Side-chain changes in a minibinder directed at a bacterial cytochrome c

The target was a cytochrome c from Pseudomonadota, a member of a family of heme-bearing electron carriers. The sequence used may represent a single domain of the protein.

Target sequence: MQASLRISVVFCALAAAQIASAQDRSSIGAGAEVYQTHCAACHGERLVNTGSTFDLRRLRADERPRFDKATKEGKGQMPAWGGVLSAEEFDQLWAYVRSKADD

The starting design was a helical minibinder of 90 residues: MSAEERRKQEKALLTVKVLEKWAARLAREAARSPLGREVREVLRELRELRRRAEAGELPSEEILRRERELFAEAFRLFVRYERLEEAANR

Modelled complex:
């Protein structure tokens, strides 16, 4: 009985980890699409910086509020995307940026 | 036309409107620059794209493709404009 219980707990944990990993990859993929449509023209294809704008790969993991403010409200010459992108799309965009981050 | 395609068209139209507002600001800032005519041409094309999108003349993929081309052009002009302003201020 104890071996059966421990096997079941491990199986549930593995299944949850696989689902979370697939959701992360799905979010990164969706974020790449959002990025290509709205960001890549200025910030560079696949986040490869062109030297004319802030290099998004330098954003640290704890800088989500800075990212949110700049993208939703605009900053300097960057358009405000808060009226176009959904909360889910901002999450997806952040996941994509984090997938390529320097840190 | 499907409900999904209609939703995609509406979102693409919102994107064009954001870019049009942005390009209109750049056109005002660059009005006296040698680049002013080129910026105004991009703005005219964004306005025509908006008109056609509002009229339902374009599938969502075409709206998105065209707006990305115009956005990239406007950004290239902005970078050139910024460099001209920096040189003038030296």
């Amino acid at each position: 009985m104890q071996a059966s219980l421990r096997i079941s707990v491990v199986f549930c944990a593995l299944a949850a980890a696989q689902i979370a990993s697939a959701q992360d990859r799905s979010s990164i993929g969706a974020g790449a699409e959002v990025y290509q449509t709205h960001c890549a023209a200025c910030h560079g294809e696949r986040l490869v910086n062109t030297g004319s704008t802030f290099d998004l790969r330098r954003l640290r993991a704890d800088e989500r509020p800075r990212f949110d403010k700049a993208t939703k409200e605009g900053k300097g010459q960057m358009p405000a995307w808060g009226g176009v992108l959904s909360a889910e799309e901002f999450d997806q965009l952040w996941a994509y940026v984090r997938s390529k981050a320097d840190d | 036309m499907s409900a999904e395609e209609r939703r995609k068209q509406e979102k693409a139209l919102l994107t064009v409107k954001v870019l049009e507002k942005w390009a209109a600001r750049l056109a005002r800032e660059a009005a006296r620059s040698p680049l002013g005519r080129e910026v105004r041409e991009v703005l005219r094309e964004l306005r025509e794209l908006r008109r056609r999108a509002e009229a339902g003349e374009l599938p969502s993929e075409e709206i998105l493709r065209r707006e990305r081309e115009l956005f990239a052009e406007a950004f290239r002009l902005f970078v050139r404009y910024e460099r001209l302003e920096e040189a003038a201020n030296r």

The site on the target comprised the helical residues Gln36, Thr37, His38, Ala41, Cys42 and Glu89, together with Ser52, Thr53, Gly76, Gln77, Pro79, Ala80, Trp81, Gly83, Val84 and Leu85 in loops. The binder faced it with helices 1 and 3. Every structure and binding effect described here was predicted by computation, and none was measured. Each candidate was made from, and compared with, the best design up to that point, called the parent.

1. L26V, in binder helix 1, had an essentially neutral predicted effect. Leu26 had made no lasting contact with the target, and the smaller, β-branched valine only grazed target Gln77. Nearby, binder Arg25 lost its hydrogen bond to the backbone of target Gly76. Position 26 appeared to lie at the margin of the interface, where either aliphatic residue would serve. The parent was retained.

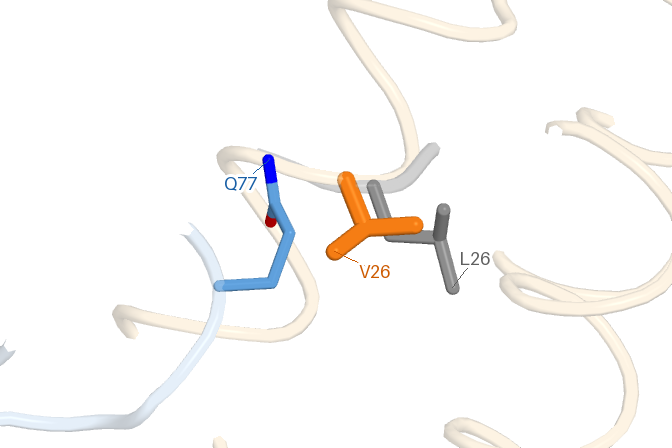
L26V beside target Gln77, with the old side chain in gray, the new one in orange and target residues in blue, as in the other close-ups. The close-ups each come from a single predicted structure, whose polar contacts are dashed; a bond that most other predictions lack is treated as absent in the text.

2. With L19I, in helix 1, the binder was predicted to bind more tightly. Leu19 had rested against target Trp81, whereas isoleucine only brushed it. Elsewhere, binder Leu14 took over from Lys11 against target Val84, and binder Val18 took over from Phe71 against target Pro79. Since the changed residue itself made less contact, the benefit may have come from a resettling of its neighbors over this nonpolar surface. The candidate became the parent.

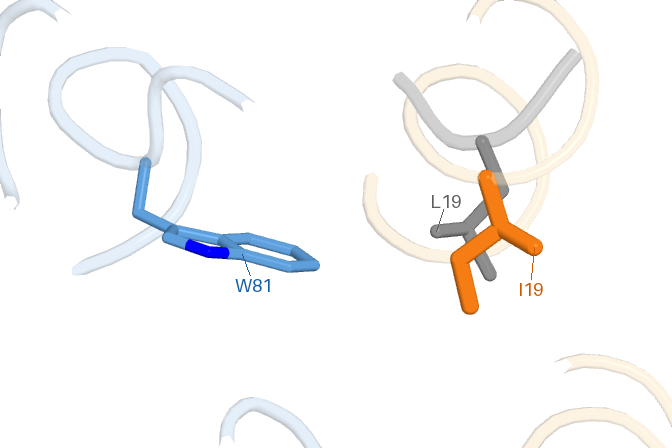
L19I and target Trp81.

3. T15I, in helix 1, had a strongly negative predicted effect. Thr15 had formed a hydrogen bond with target His38 while lying against both His38 and Trp81. Isoleucine, which has no hydroxyl, still touched His38 but lost the bond and exchanged Trp81 for Val84. Binder Leu14 and Val18 lost their packing on the target, although Ile19 gained Trp81 and Phe71 gained Pro79. The result suggested that a small polar side chain suited the histidine better than added hydrophobic bulk. The change was discarded.

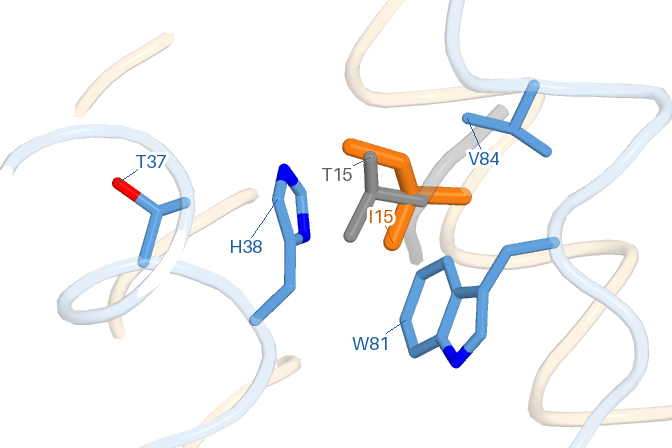
T15I among target Thr37, His38, Trp81 and Val84.

4. For E67F, in helix 3, the predicted effect was positive. Glu67 had scarcely reached target Thr37, while the phenylalanine ring settled against it. Binder Ile19 also came into contact with target Pro79 and Trp81, as Val18 left Pro79. An uncharged residue may have been easier to place beside the threonine than a carboxylate, which is costly to shield from water, but the contributions of gaining a ring and losing a charge could not be separated. Phe67 was carried forward.

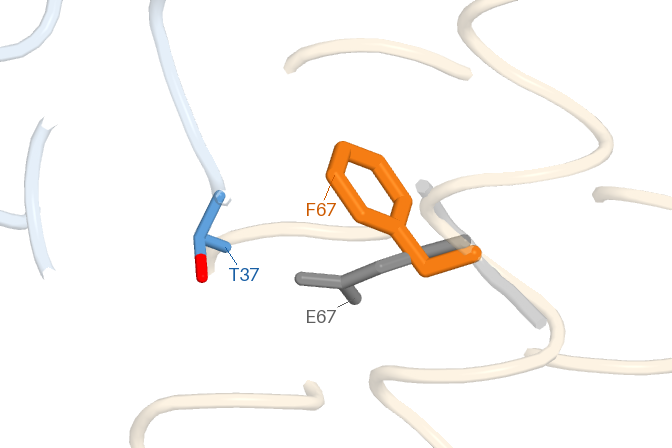
E67F next to target Thr37.

5. The candidate carrying F78G, in helix 3, was predicted to bind much more weakly. Phe78 had lain against target Gln77, and glycine offered nothing in its place. A new hydrogen bond from binder Glu82 to Gln77 and a contact between binder Val18 and target Val84 did not compensate. Removing the side chain probably left a gap beside the target loop, and the flexibility of glycine may also have loosened the helix. The parent was kept.

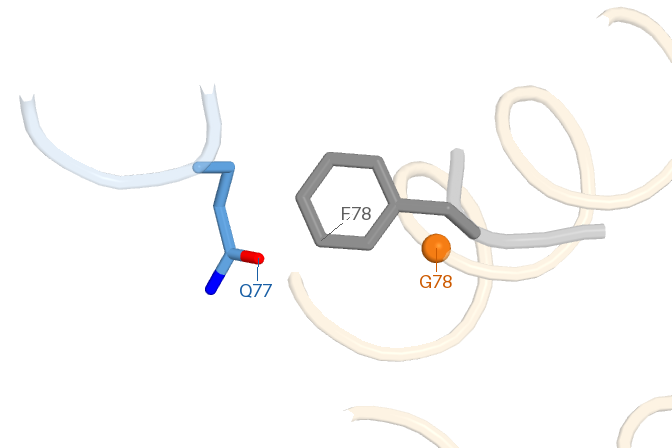
F78G and target Gln77.

6. W22F/E29Q, both in helix 1, gave a negative predicted effect. Trp22 had donated a hydrogen bond to the backbone of target Gln77 and covered Pro79. Phenylalanine, lacking the indole NH, only skimmed these residues. Gln29 remained as marginal to Gln77 as Glu29 had been. Binder Arg25 gained a hydrogen bond to Gln77 and Val18 reached Pro79, but Ile19, Arg68 and Phe71 drew away from target Pro79, Gln36 and Trp81, respectively. The loss could not be assigned to either change alone, and the pair was not adopted.

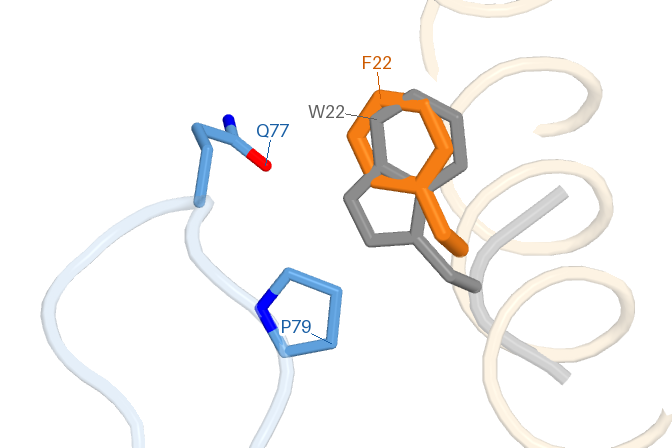
W22F with target Gln77 and Pro79.

7. K11I/F75L, in helices 1 and 3, respectively, was predicted to bind far more weakly. In the parent, Lys11 formed a salt bridge with target Glu89, and Phe75 lay against target Cys42 and Thr53. The candidate could not be placed reliably on the target, so its contacts were unknown. Isoleucine cannot pair with a carboxylate, and leucine offers less surface than a phenyl ring, so either change could have contributed. Neither was kept.

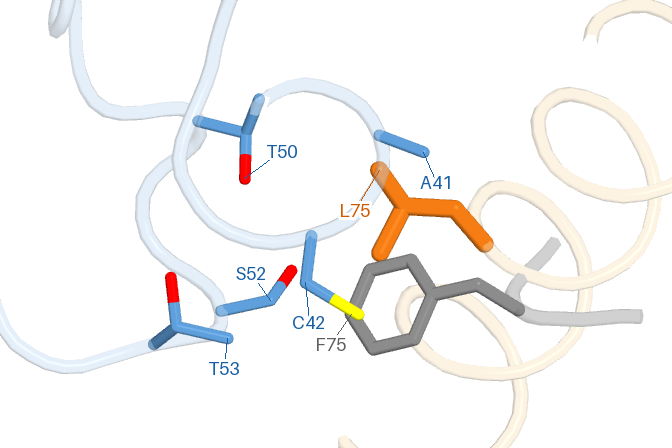
F75L near target Ala41, Cys42, Thr50, Ser52 and Thr53.

8. G36A, in helix 2, left predicted binding about the same. Neither glycine nor alanine made a persistent contact with the target. Alanine generally favors helix formation more than glycine does, but any such advantage was not evident at this position away from the interface. The parent stayed in place.

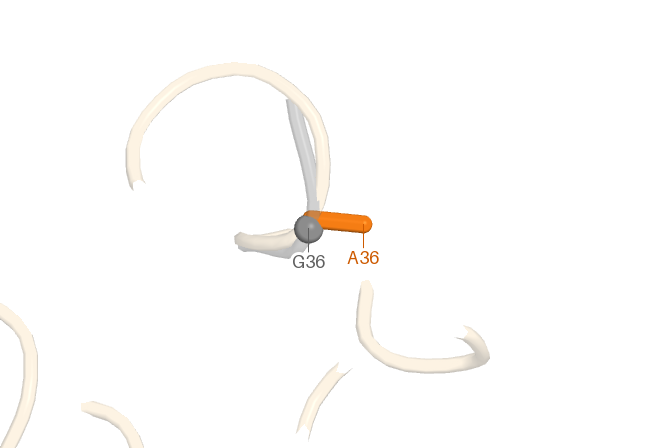
G36A, with no target residue close enough to be drawn.

9. The predicted effect of L14Y, in helix 1, was strongly negative. Leu14 had made a simple aliphatic contact with target Val84, whereas the tyrosine candidate yielded no dependable binding arrangement. A longer, rigid ring ending in a hydroxyl may have fitted poorly against this part of the loop, although no particular clash could be established. Leucine was retained.

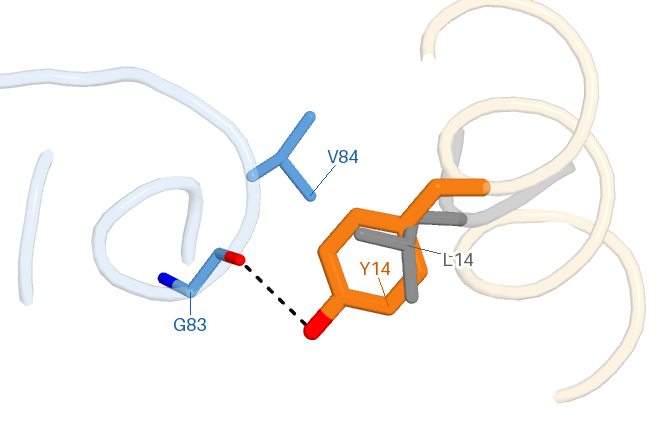
L14Y beside target Gly83 and Val84.

10. K11L, in helix 1, was predicted to bind much more weakly. Leucine removed the positive charge that had paired with target Glu89, and the position of the binder on the target became uncertain. Unlike candidate 7, this candidate isolated position 11, and losing the lysine was sufficient for a large predicted penalty. The salt bridge probably helped to fix this end of helix 1. The change was rejected.

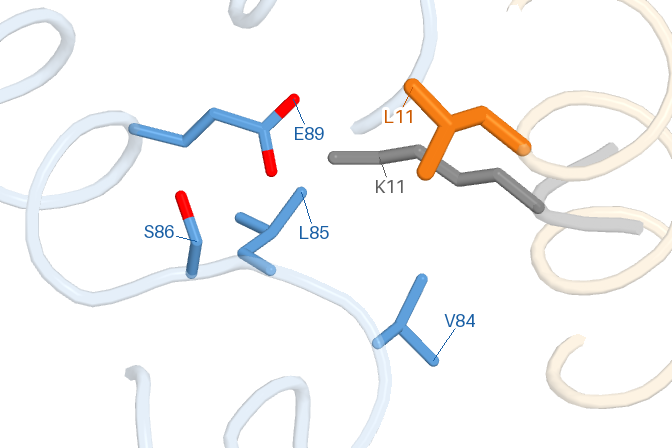
K11L with target Val84, Leu85, Ser86 and Glu89.

11. W22F/F67G, in helices 1 and 3, respectively, had a positive predicted effect. Phe22 gave up the tryptophan's backbone hydrogen bond to target Gln77 and its contact with Pro79, but lay directly against Gln77. Gly67 relinquished the contact with target Thr37. Elsewhere, binder Thr15 gained packing against target His38, Val18 reached Pro79, and Arg25 formed a hydrogen bond to the backbone of Gly76. Binder Ile19 lost Pro79 and Trp81, and Arg68 lost Gln36.

Two smaller side chains may have allowed the helices to seat differently, but neither change could be credited alone. The result did indicate that the indole hydrogen bond and the ring at position 67 were dispensable in this combination. Both changes entered the parent.

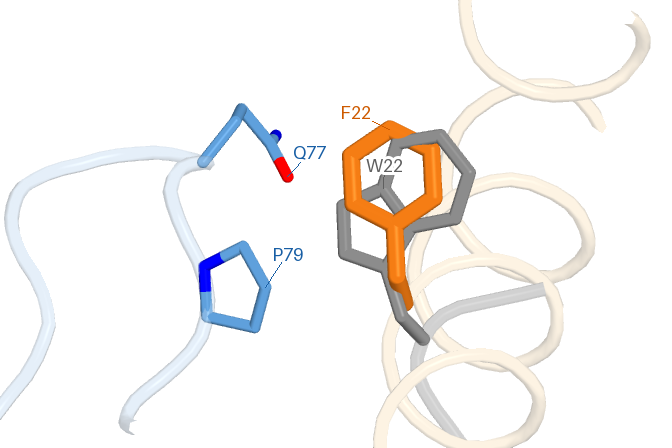
W22F beside target Gln77 and Pro79.

12. With K11Y/R68L, in helices 1 and 3, respectively, the predicted effect was strongly negative. Lys11 had lain along target Val84 while pairing with Glu89, and Arg68 had rested against target Thr37. No trustworthy model of the new complex was obtained. Loss of the salt bridge was a plausible cause, given candidate 10, since tyrosine also lacks a positive charge. The separate effect of R68L remained unknown, and the parent was unchanged.

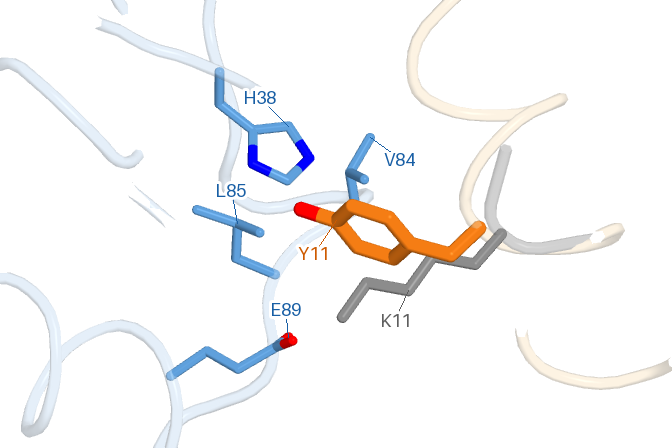
K11Y, with the candidate laid onto the parent's pose, near target His38, Val84, Leu85 and Glu89.

13. F22L, in helix 1, produced a candidate predicted to bind far more weakly. Phe22 had been in close contact with target Gln77, which leucine hardly reached, and binder Phe71 also lost its contact with target Ala41. Both tryptophan and phenylalanine had served at position 22, suggesting that a broad, flat ring suited this loop better than a branched aliphatic group. Phe22 was kept.

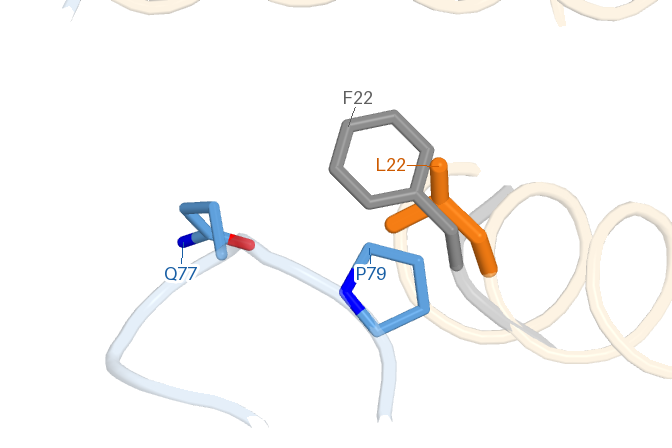
F22L with target Gln77 and Pro79.

14. The candidate with E29Q/F78L, in helices 1 and 3, respectively, was predicted to bind more tightly. Gln29 formed a hydrogen bond with target Gln77, as Glu29 did in this parent, and Leu78 preserved the contact that Phe78 had made with the same residue. Binder Phe22 and Arg25 no longer packed against Gln77. These contacts did not explain the gain, and neither change was tested alone. In contrast to glycine in candidate 5, leucine apparently provided enough bulk at position 78. Both changes were carried forward.

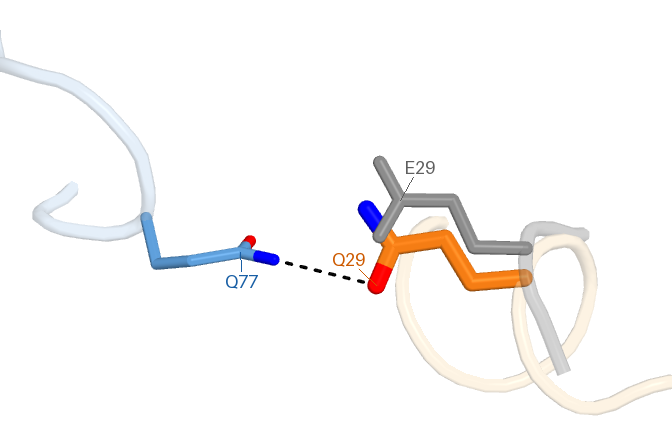
E29Q and target Gln77.

15. L64Y, in helix 3, made no appreciable difference to predicted binding. Leucine and tyrosine each rested against target Thr37, and the aromatic ring and its hydroxyl found no additional partner. This edge of the site seemed to have room for a larger residue without rewarding it. The parent was retained.

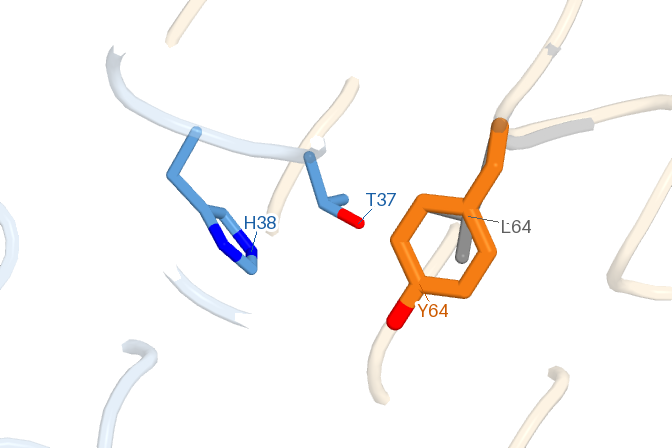
L64Y near target Thr37 and His38.

16. For V18L, in helix 1, the predicted effect was negative. Leucine kept the valine's contacts with target Pro79 and Trp81 and extended to Ala80. However, binder Thr15 lost both its hydrogen bond to target His38 and its contact with Trp81, while Leu14 separated from Val84. The longer side chain may have propped the preceding turn of the helix away from the target, gaining local contact at the expense of its neighbors. The change was not kept.

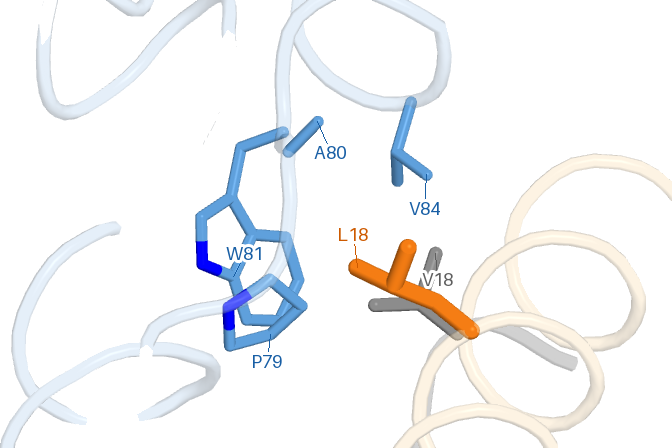
V18L among target Pro79, Ala80, Trp81 and Val84.

Candidate 14 was the best design overall. It differed from the start by L19I/W22F/E29Q/E67G/F78L, was predicted to bind much more tightly, and had a confidently modelled interface.

Final sequence: MSAEERRKQEKALLTVKVIEKFAARLARQAARSPLGREVREVLRELRELRRRAEAGELPSEEILRRGRELFAEAFRLLVRYERLEEAANR

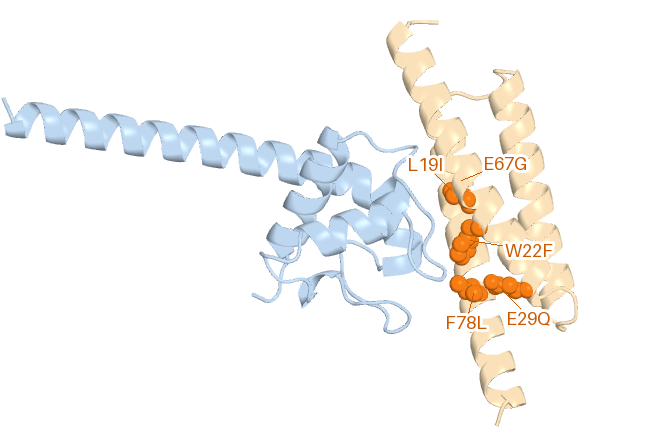
The whole final complex, with the target in pale blue, the binder in pale orange and the side chains that differ from the start as orange spheres.

Taken together, the predictions favored a binder whose first helix combined specific polar contacts with closely fitted nonpolar ones. They favored a positive charge at Lys11 opposite target Glu89 and a small hydrogen-bonding residue, Thr15, beside target His38. Around these, compact aliphatic residues suited the target loop, with Leu14 against Val84, Val18 against Pro79 and Trp81, and isoleucine preferred to leucine at position 19.

Near target Gln77, the favored arrangement was an aromatic ring at binder position 22, a substantial hydrophobic side chain at 78, and hydrogen bonds from Gln29 to Gln77 and from Arg25 to the Gly76 backbone. In helix 3, Phe71 covered target Ala41, Cys42 and Trp81, Phe75 covered Cys42, Ser52 and Thr53, and Leu64 and Arg68 met Thr37. Positions 71, 75 and 68 were never changed alone, so their requirements remained open. Positions 26, 36 and 64 tolerated the alternatives tried, and position 67 needed no side chain in the final setting.

The predictions disfavored removing the charge at binder position 11, replacing the hydroxyl at 15 with hydrophobic bulk, enlarging 14 or 18, losing the ring at 22, and stripping 78 to glycine. They also favored judging changes in context, since W22F and E29Q were detrimental together in one parent, yet each was later retained with a different partner.